A helical minibinder against an Actinoplanes carboxymuconolactone decarboxylase family protein

The starting design is a 70-residue, three-helix minibinder that sits against a carboxymuconolactone decarboxylase family protein from Actinoplanes. Both the structures and the changes in binding described here are computed, not measured.

Target sequence: MSHISLPEQVPGLIALATQYPETAGPLFALAEAVLRGPSPLSAGERELIAAYVSERNQSVFCRESHRATARFLLPDPGLIDRLGGPEGTQAAGEKLAALLAIAEAVTQGGSHVTPALIERARQAGADERTLHDTVLTAAIMCMYNRYVDGLGAWAPEDPDHYTAIGESLGSVGYASR

Starting design: GLERVPPSLLFLLRRLLRNQVAEEMRRGPDLPAYEALARRLREVERTRDRKKERAFRASYRKAIREARAR

A model of the two together, with the target as the first chain:
């Protein structure tokens, strides 16, 4: 149940951005720059990180949206599903597992990113730009999670909504212009 | 109004509203809910930039074909 008036049957961030367009532009521009701009991480990998952060923050709309987008973008769509299976984050390989550990620490607070977490990622091959982009992706996702959930925006249960979201974000991104 | 909404969001919103209208029709509609959705869809259709919409549709179709080929 939303805490403010939002368009009925419009989900999550989409409802908020529709109702408050003055901030929608900057929010989408930021998402486009971070999630689709130049990076050693593929767009699919950044969406995977976004989905993981959203899972750790218990943010249902954001988690399902970014899972669907990651599934659309990744060379192996099944990877996103296996992260919840018996291998955990190691299903994505040691490099991504180390980056996801950093992203999880960001969800707890930026100061929870320890030198040991950074060293693990470096040993697995993460360069400085990869570390930067991982932390920034996690941080902006925490912001979106808190915005959406803090105002109680609707999270649909029907998976067809998230399939549509994933196809749209995967194909046209977050273009703000 | 909707003219200030990011174009990618407008593209997504249109797709979501079309899906919801179709779903409401299949369920045997709650008439006020159907009418509210239909009204909003018409507003989105009137607001969209046709040039950007064509470009987005082209990108969308290409991306879908590539995804299915994987």
């Amino acid at each position: 149940m939303s805490h403010i008036s939002l368009p009925e049957q419009v989900p999550g961030l989409i409802a908020l951005a529709t109702q408050y367009p003055e901030t929608a532009g900057p929010l989408f521009a930021l998402a486009e720059a971070v999630l689709r701009g130049p990076s050693p991480l593929s767009a699919g990998e950044r969406e995977l990180i976004a989905a993981y952060v959203s899972e750790r923050n218990q943010s249902v709309f954001c988690r399902e949206s970014h899972r669907a987008t990651a599934r659309f973008l990744l060379p192996d769509p099944g990877l996103i599903d296996r992260l919840g299976g018996p291998e955990g984050t190691q299903a994505a390989g040691e490099k991504l597992a180390a980056l996801l550990a950093i992203a999880e620490a960001v969800t707890q607070g930026g100061s929870h990113v320890t030198p040991a977490l950074i060293e693990r990622a470096r040993q697995a091959g993460a360069d400085e730009r990869t570390l930067h982009d991982t932390v920034l992706t996690a941080a902006i996702m925490c912001m979106y999670n808190r915005y959406v959930d803090g105002l109680g925006a609707w999270a649909p249960e029907d998976p067809d909504h998230y399939t549509a979201i994933g196809e749209s974000l995967g194909s046209v991104g977050y273009a703000s212009r | 109004g909707l003219e200030r909404v990011p174009p990618s969001l407008l593209f997504l919103l249109r797709r979501l509203l079309r899906n919801q209208v179709a779903e409401e029709m299949r369920r045997g509609p709650d008439l006020p809910a159907y009418e509210a959705l239909a009204r909003r869809l018409r507003e989105v259709e009137r607001t969209r930039d046709r040039k950007k919409e064509r470009a987005f549709r082209a990108s969308y179709r290409k991306a879908i074909r590539e995804a299915r080929a994987r």

Binder helix 1 lays L9, L12, L13 and L16 on a largely nonpolar target surface that includes V10, P11, I14, F28 and I165, while binder S8 hydrogen-bonds to the backbone of target A175. Helix 3 rests on target F72 and the stretch from E167 to A175, and helix 2 reaches target P7 and Q9. Each step alters the baseline, the best design so far, and changes are named by binder position.

Step 1. The L2F/L16Y/R65E variant is predicted to bind far less strongly than the baseline. In the baseline, binder L16 lies against target P11 and I165, L2 grazes target T18, and R65 has no stable partner. The variant adds two aromatic rings and reverses a charge. Its placement on the target is uncertain, so the contacts cannot show which change is responsible, and the starting design stays.

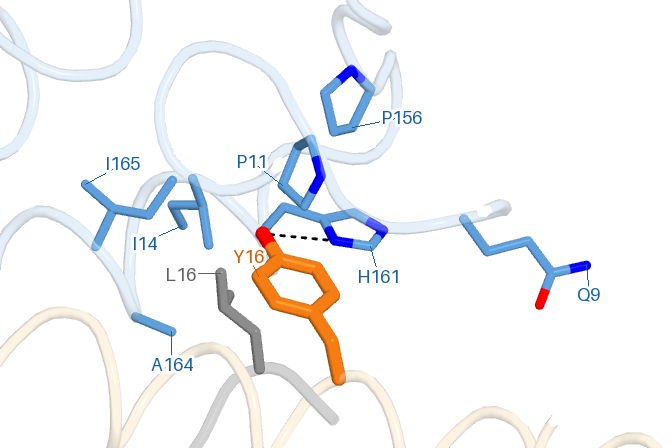
L16Y near target P11, H161 and I165, with the old side chain gray, the new one orange and target residues blue. Only one of the repeated predictions is pictured each time, with dashes for its possible hydrogen bonds; the description keeps to bonds found in a majority of the models.

Step 2. Against the target, the F11K/A33E variant is predicted to perform much worse than the baseline. Binder F11 covers target V172, whereas A33 only brushes target Q9. Replacing a ring on a nonpolar contact with a charged lysine is a plausible cost, but the variant has no reliable pose and the glutamate may also contribute.

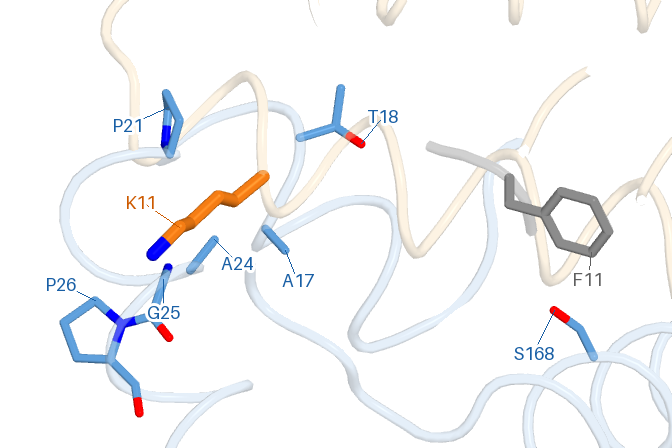
F11K overlaid on the baseline pose, with target A17, T18, P21 and A24.

Step 3. The F56N/R70Q variant is modelled as a far weaker binder than the baseline. Binder F56 sits on target V172 and A175, and R70 hydrogen-bonds to the backbone of target F72 while touching P75. Asparagine offers much less nonpolar surface and glutamine has less reach, so helix 3 may lose support at two points. No dependable pose confirms this.

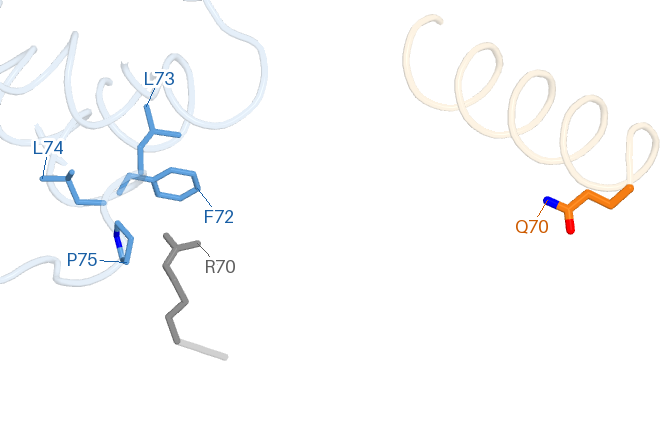
R70Q overlaid on the baseline pose, beside target F72 through P75.

Step 4. The G1A/P6A/P7T variant is expected to bind much more weakly. Binder G1 hardly meets the target, but P6 fits against target A24, F28 and S176, and P7 against S176 and R177. Prolines also restrict the backbone, so removing both may loosen the entry to helix 1 as well as its packing. The variant cannot be placed with confidence.

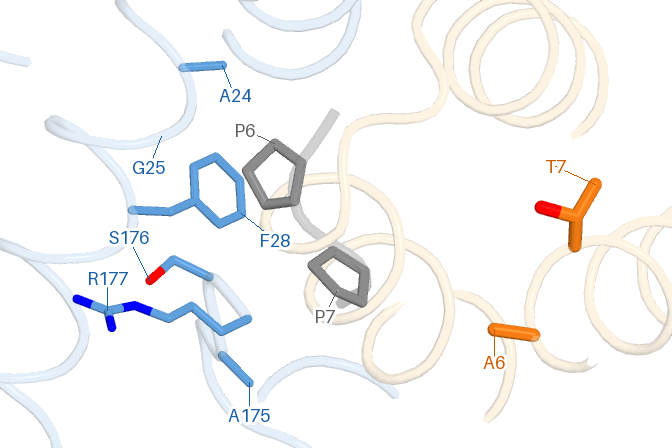
P6A/P7T overlaid on the baseline pose, near target A24, F28, S176 and R177.

Step 5. The Q20E/R40A/Y60F variant is expected to perform far below the baseline. Binder Q20 hydrogen-bonds to the backbone of target Q9, R40 lies on target P7, and Y60 hydrogen-bonds to target E167. Glutamate lacks the amide donor, alanine is much shorter, and phenylalanine lacks the hydroxyl. All three interactions are at risk, and with no settled pose their effects cannot be separated.

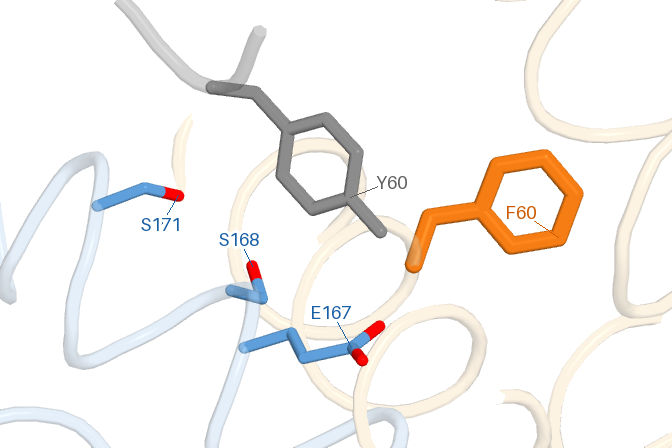
Y60F overlaid on the baseline pose, beside target E167, S168 and S171.

Step 6. The S8Y/L12Y variant is predicted to be a much weaker binder than the baseline. Binder S8 lies close against target Y174 and A175, while L12 sits among target I14, I165 and S168. Two tyrosines may be too bulky for these sites and could disturb the hydrogen bonds to A175, although the resulting pose is too uncertain to tell.

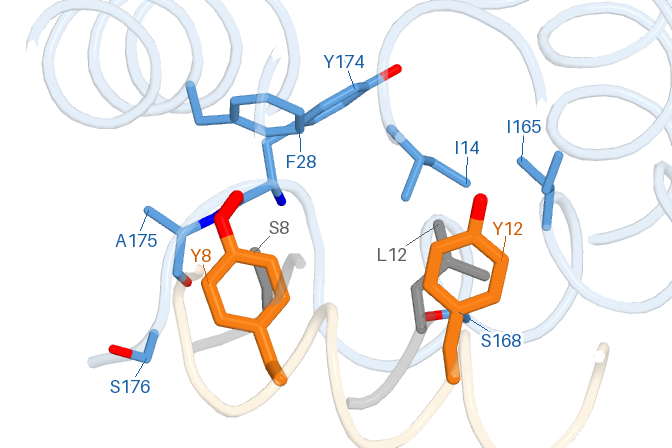
S8Y/L12Y among target I14, F28, I165, Y174 and A175.

Step 7. The L13A/Y60L variant is computed to bind far less tightly. Binder L13 contacts target V10 and I14, a surface that alanine would cover poorly. Leucine at position 60 cannot make the tyrosine's hydrogen bond to target E167. Either loss could explain why no reliable pose emerges.

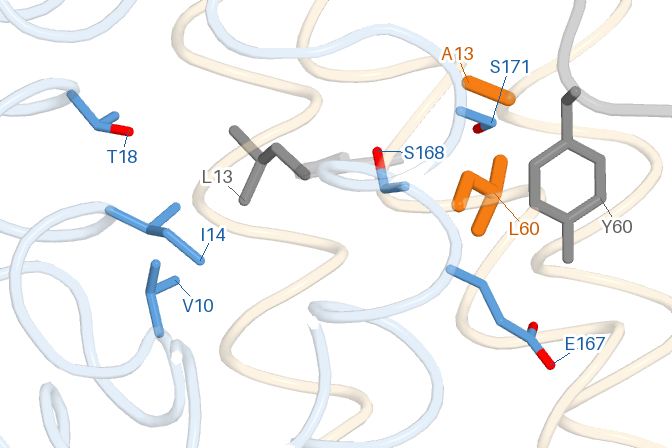
L13A/Y60L overlaid on the baseline pose, with target V10, I14, E167 and S171.

Step 8. Against the target, the R4K/A36S/S59K variant is predicted to perform better than the baseline. Binder R4 rests on target P21 and E22, whereas K4 keeps the positive charge but only skims P21. Position 36 has no stable contact before or after, position 59 stays at the edge of target S171 and V172, and binder Q20 loses its packing against target H161. These contacts do not explain the gain. All three changes are carried forward as the new baseline.

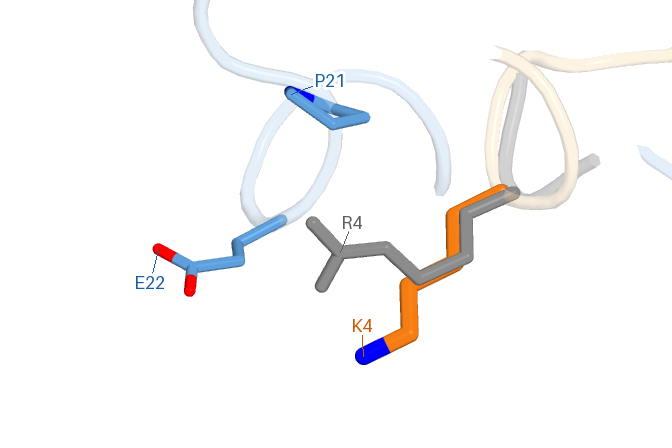
R4K beside target P21 and E22.

Step 9. The L16I/Q20R/K59D variant is computed to be a far weaker binder than this baseline. Binder L16 now contacts target P11, H161 and I165, and Q20 still bonds to the backbone of target Q9. Isoleucine branches nearer the helix backbone and may fit differently, arginine is longer than glutamine, and aspartate reverses the charge at 59. Without a trustworthy pose, the cause remains open.

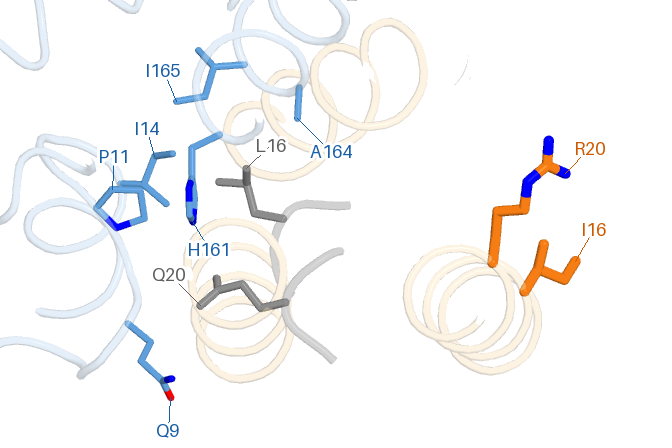
L16I/Q20R overlaid on the baseline pose, near target Q9, P11, H161 and I165.

Step 10. The L16Y/R40F variant is predicted to bind more strongly than the baseline. Binder Y16 keeps the leucine's contacts with target P11, H161 and I165, adds V10, and hydrogen-bonds to H161. Where binder R40 touches target P7 and V10, F40 lies against Q9, V10 and T18. Elsewhere, binder K4 gains a salt bridge with target E22, L12 reaches target L169, and S36 hydrogen-bonds to target Q9, while Q20 gives up its bond to that residue's backbone.

The two rings appear to cover the region around target V10 more fully, though neither can take sole credit. L16Y also features in step 1, so its effect may depend on the accompanying changes. Both changes join the baseline.

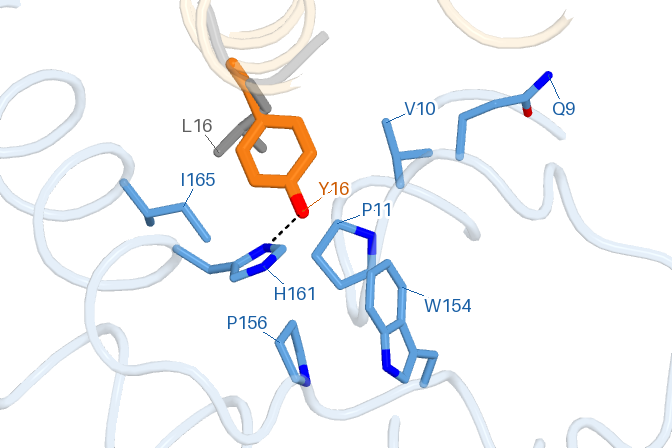
L16Y among target V10, P11, H161 and I165.

Step 11. The G1W/L2V/K4R variant is expected to perform much worse than the baseline. Binder W1 gains a contact with target T18, V2 loses the leucine's light touch there, and R4 retains the salt bridge with target E22. However, binder L13 comes away from target V10 and I14, and Y16 from V10. The new terminal contact seems to come at the expense of more central packing, and the baseline stays.

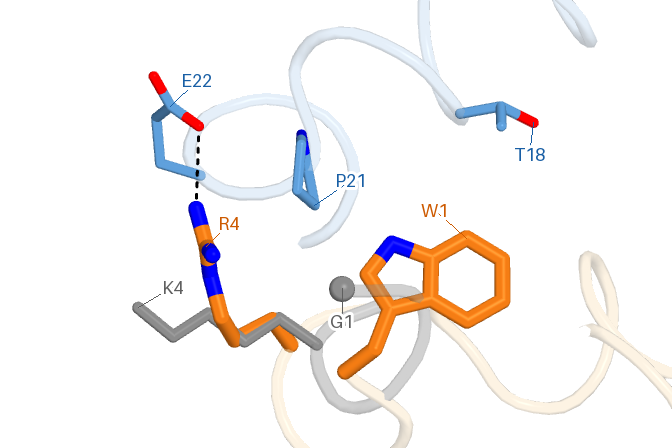
G1W/K4R near target T18, P21 and E22.

Step 12. The Y16L/Q20E/I64L variant is modelled as a much weaker binder than the baseline. Leucine at 16 cannot hydrogen-bond to target H161, glutamate adds a charge at a position that only grazes H161, and I64L reshapes a side chain resting on target F72 and E167. No reliable pose is found. Earlier baselines do adopt a pose with L16, so that reversion is unlikely to be the whole explanation.

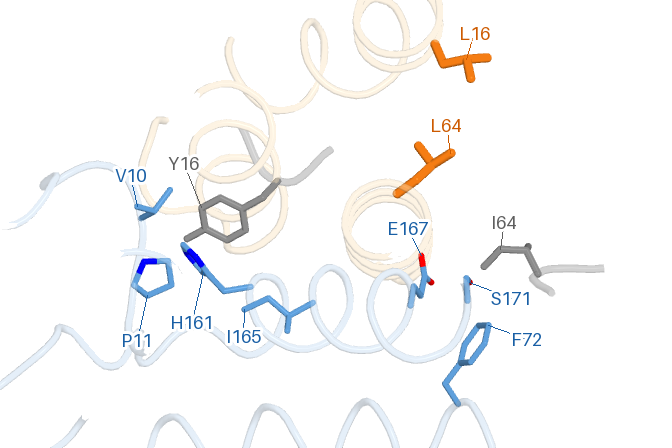
Y16L/I64L overlaid on the baseline pose, with target P11, F72, H161 and E167.

Step 13. The P7R/L13P variant is expected to bind far less strongly. Binder P7 lies on target S176 and R177, so arginine could bring like charges together. Proline at 13 replaces the leucine that covers target V10 and I14 and is likely to distort helix 1. Both explanations are inferences, since the variant's position is unresolved.

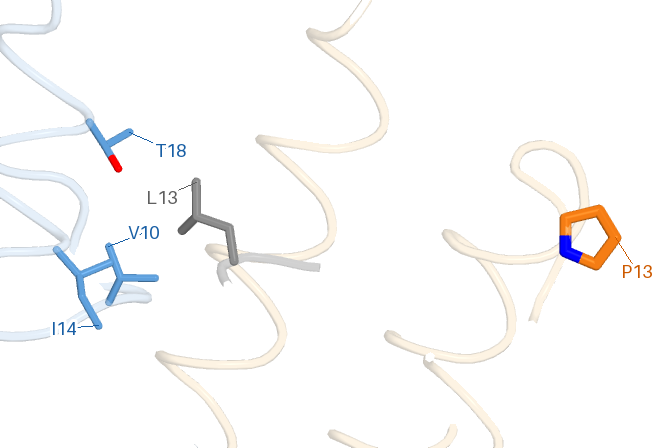
L13P overlaid on the baseline pose, near target V10, I14 and T18.

Step 14. Against the target, the P6S/F40Q variant is predicted to fall far short of the baseline. Binder S6 loses the proline's contacts with target A24 and F28 and only brushes S176. Binder Q40 trades packing on target Q9, V10 and T18 for a hydrogen bond to the backbone of target E8. Binder P7 also leaves target S176, S8 loses its packing and hydrogen bond with target Y174, and E23 approaches the like-charged target D160. New contacts from binder N19 to target A164 and from Q20 to H161 apparently do not compensate.

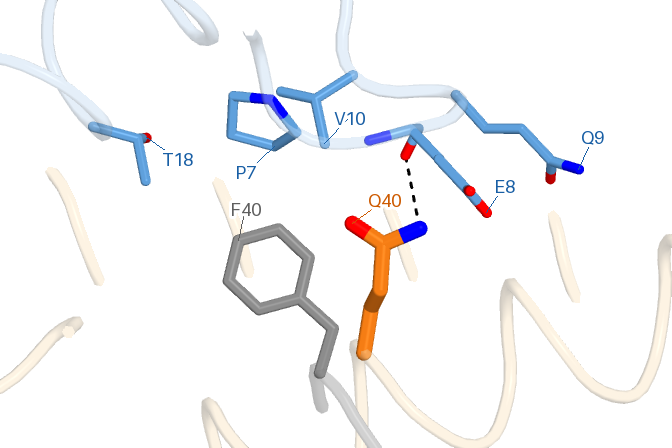
F40Q beside target E8, Q9, V10 and T18.

Step 15. The Q20Y/Y60R/A63S variant is modelled as a far weaker binder than the baseline. Binder Q20 is peripheral, but Y60 lies on target E167 and S171, and A63 on target F72 and S171. Arginine could pair with E167 yet lacks the tyrosine ring, and serine makes a small nonpolar contact polar. The pose is uncertain, so no single change can be blamed.

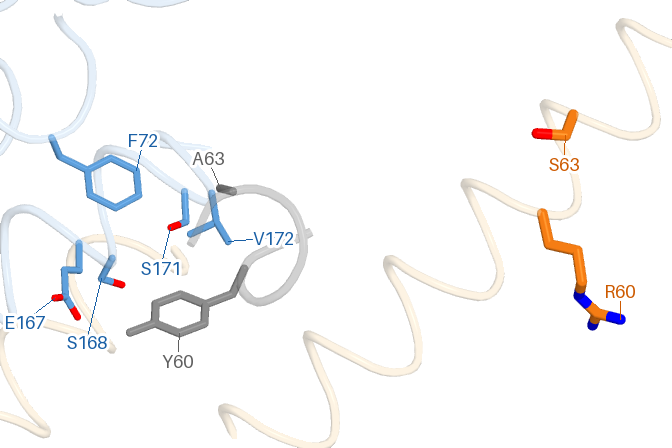
Y60R/A63S overlaid on the baseline pose, near target F72, E167 and S171.

The best design is the step 10 variant, which differs from the start by R4K/L16Y/A36S/R40F/S59K. It has a confidently modelled interface and is predicted to bind far better than the starting design.

Final design: GLEKVPPSLLFLLRRYLRNQVAEEMRRGPDLPAYESLARFLREVERTRDRKKERAFRAKYRKAIREARAR

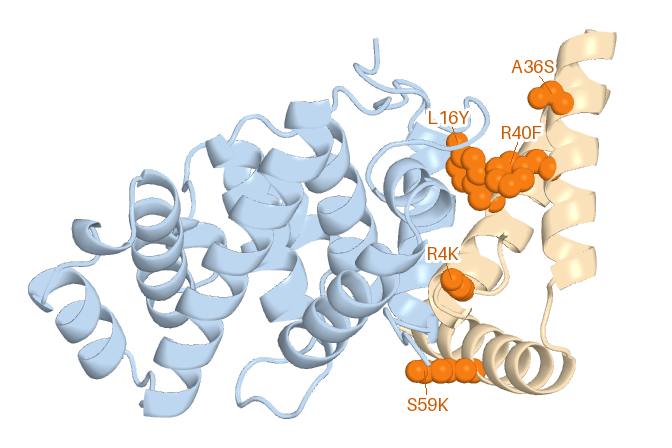
The final complex, with the target pale blue, the binder pale orange and side chains that differ from the start as orange spheres.

For this target, the predictions favor a nonpolar face on binder helix 1: leucines at 9, 12 and 13 around target I14, and phenylalanine at 11 on target V172. Prolines at 6 and 7 and a small serine at 8 hold the start of that helix against target Y174 through R177. Tyrosine at 16 and phenylalanine at 40 are favored together around target V10, with the tyrosine bonding to H161. At the edges, binder K4 pairs with target E22 and S36 with target Q9. Along helix 3, the favored design keeps F56 on target V172, Y60 bonded to target E167, A63, I64 and A67 on target F72, and R70 bonded to the target backbone there.

The predictions disfavor variants that shrink these nonpolar contacts or make them polar, crowd positions 8 and 12, replace Y60, put proline in the middle of helix 1, or add bulk at the N-terminus. Every step combines changes, so these preferences are firmer for the combinations than for any single position.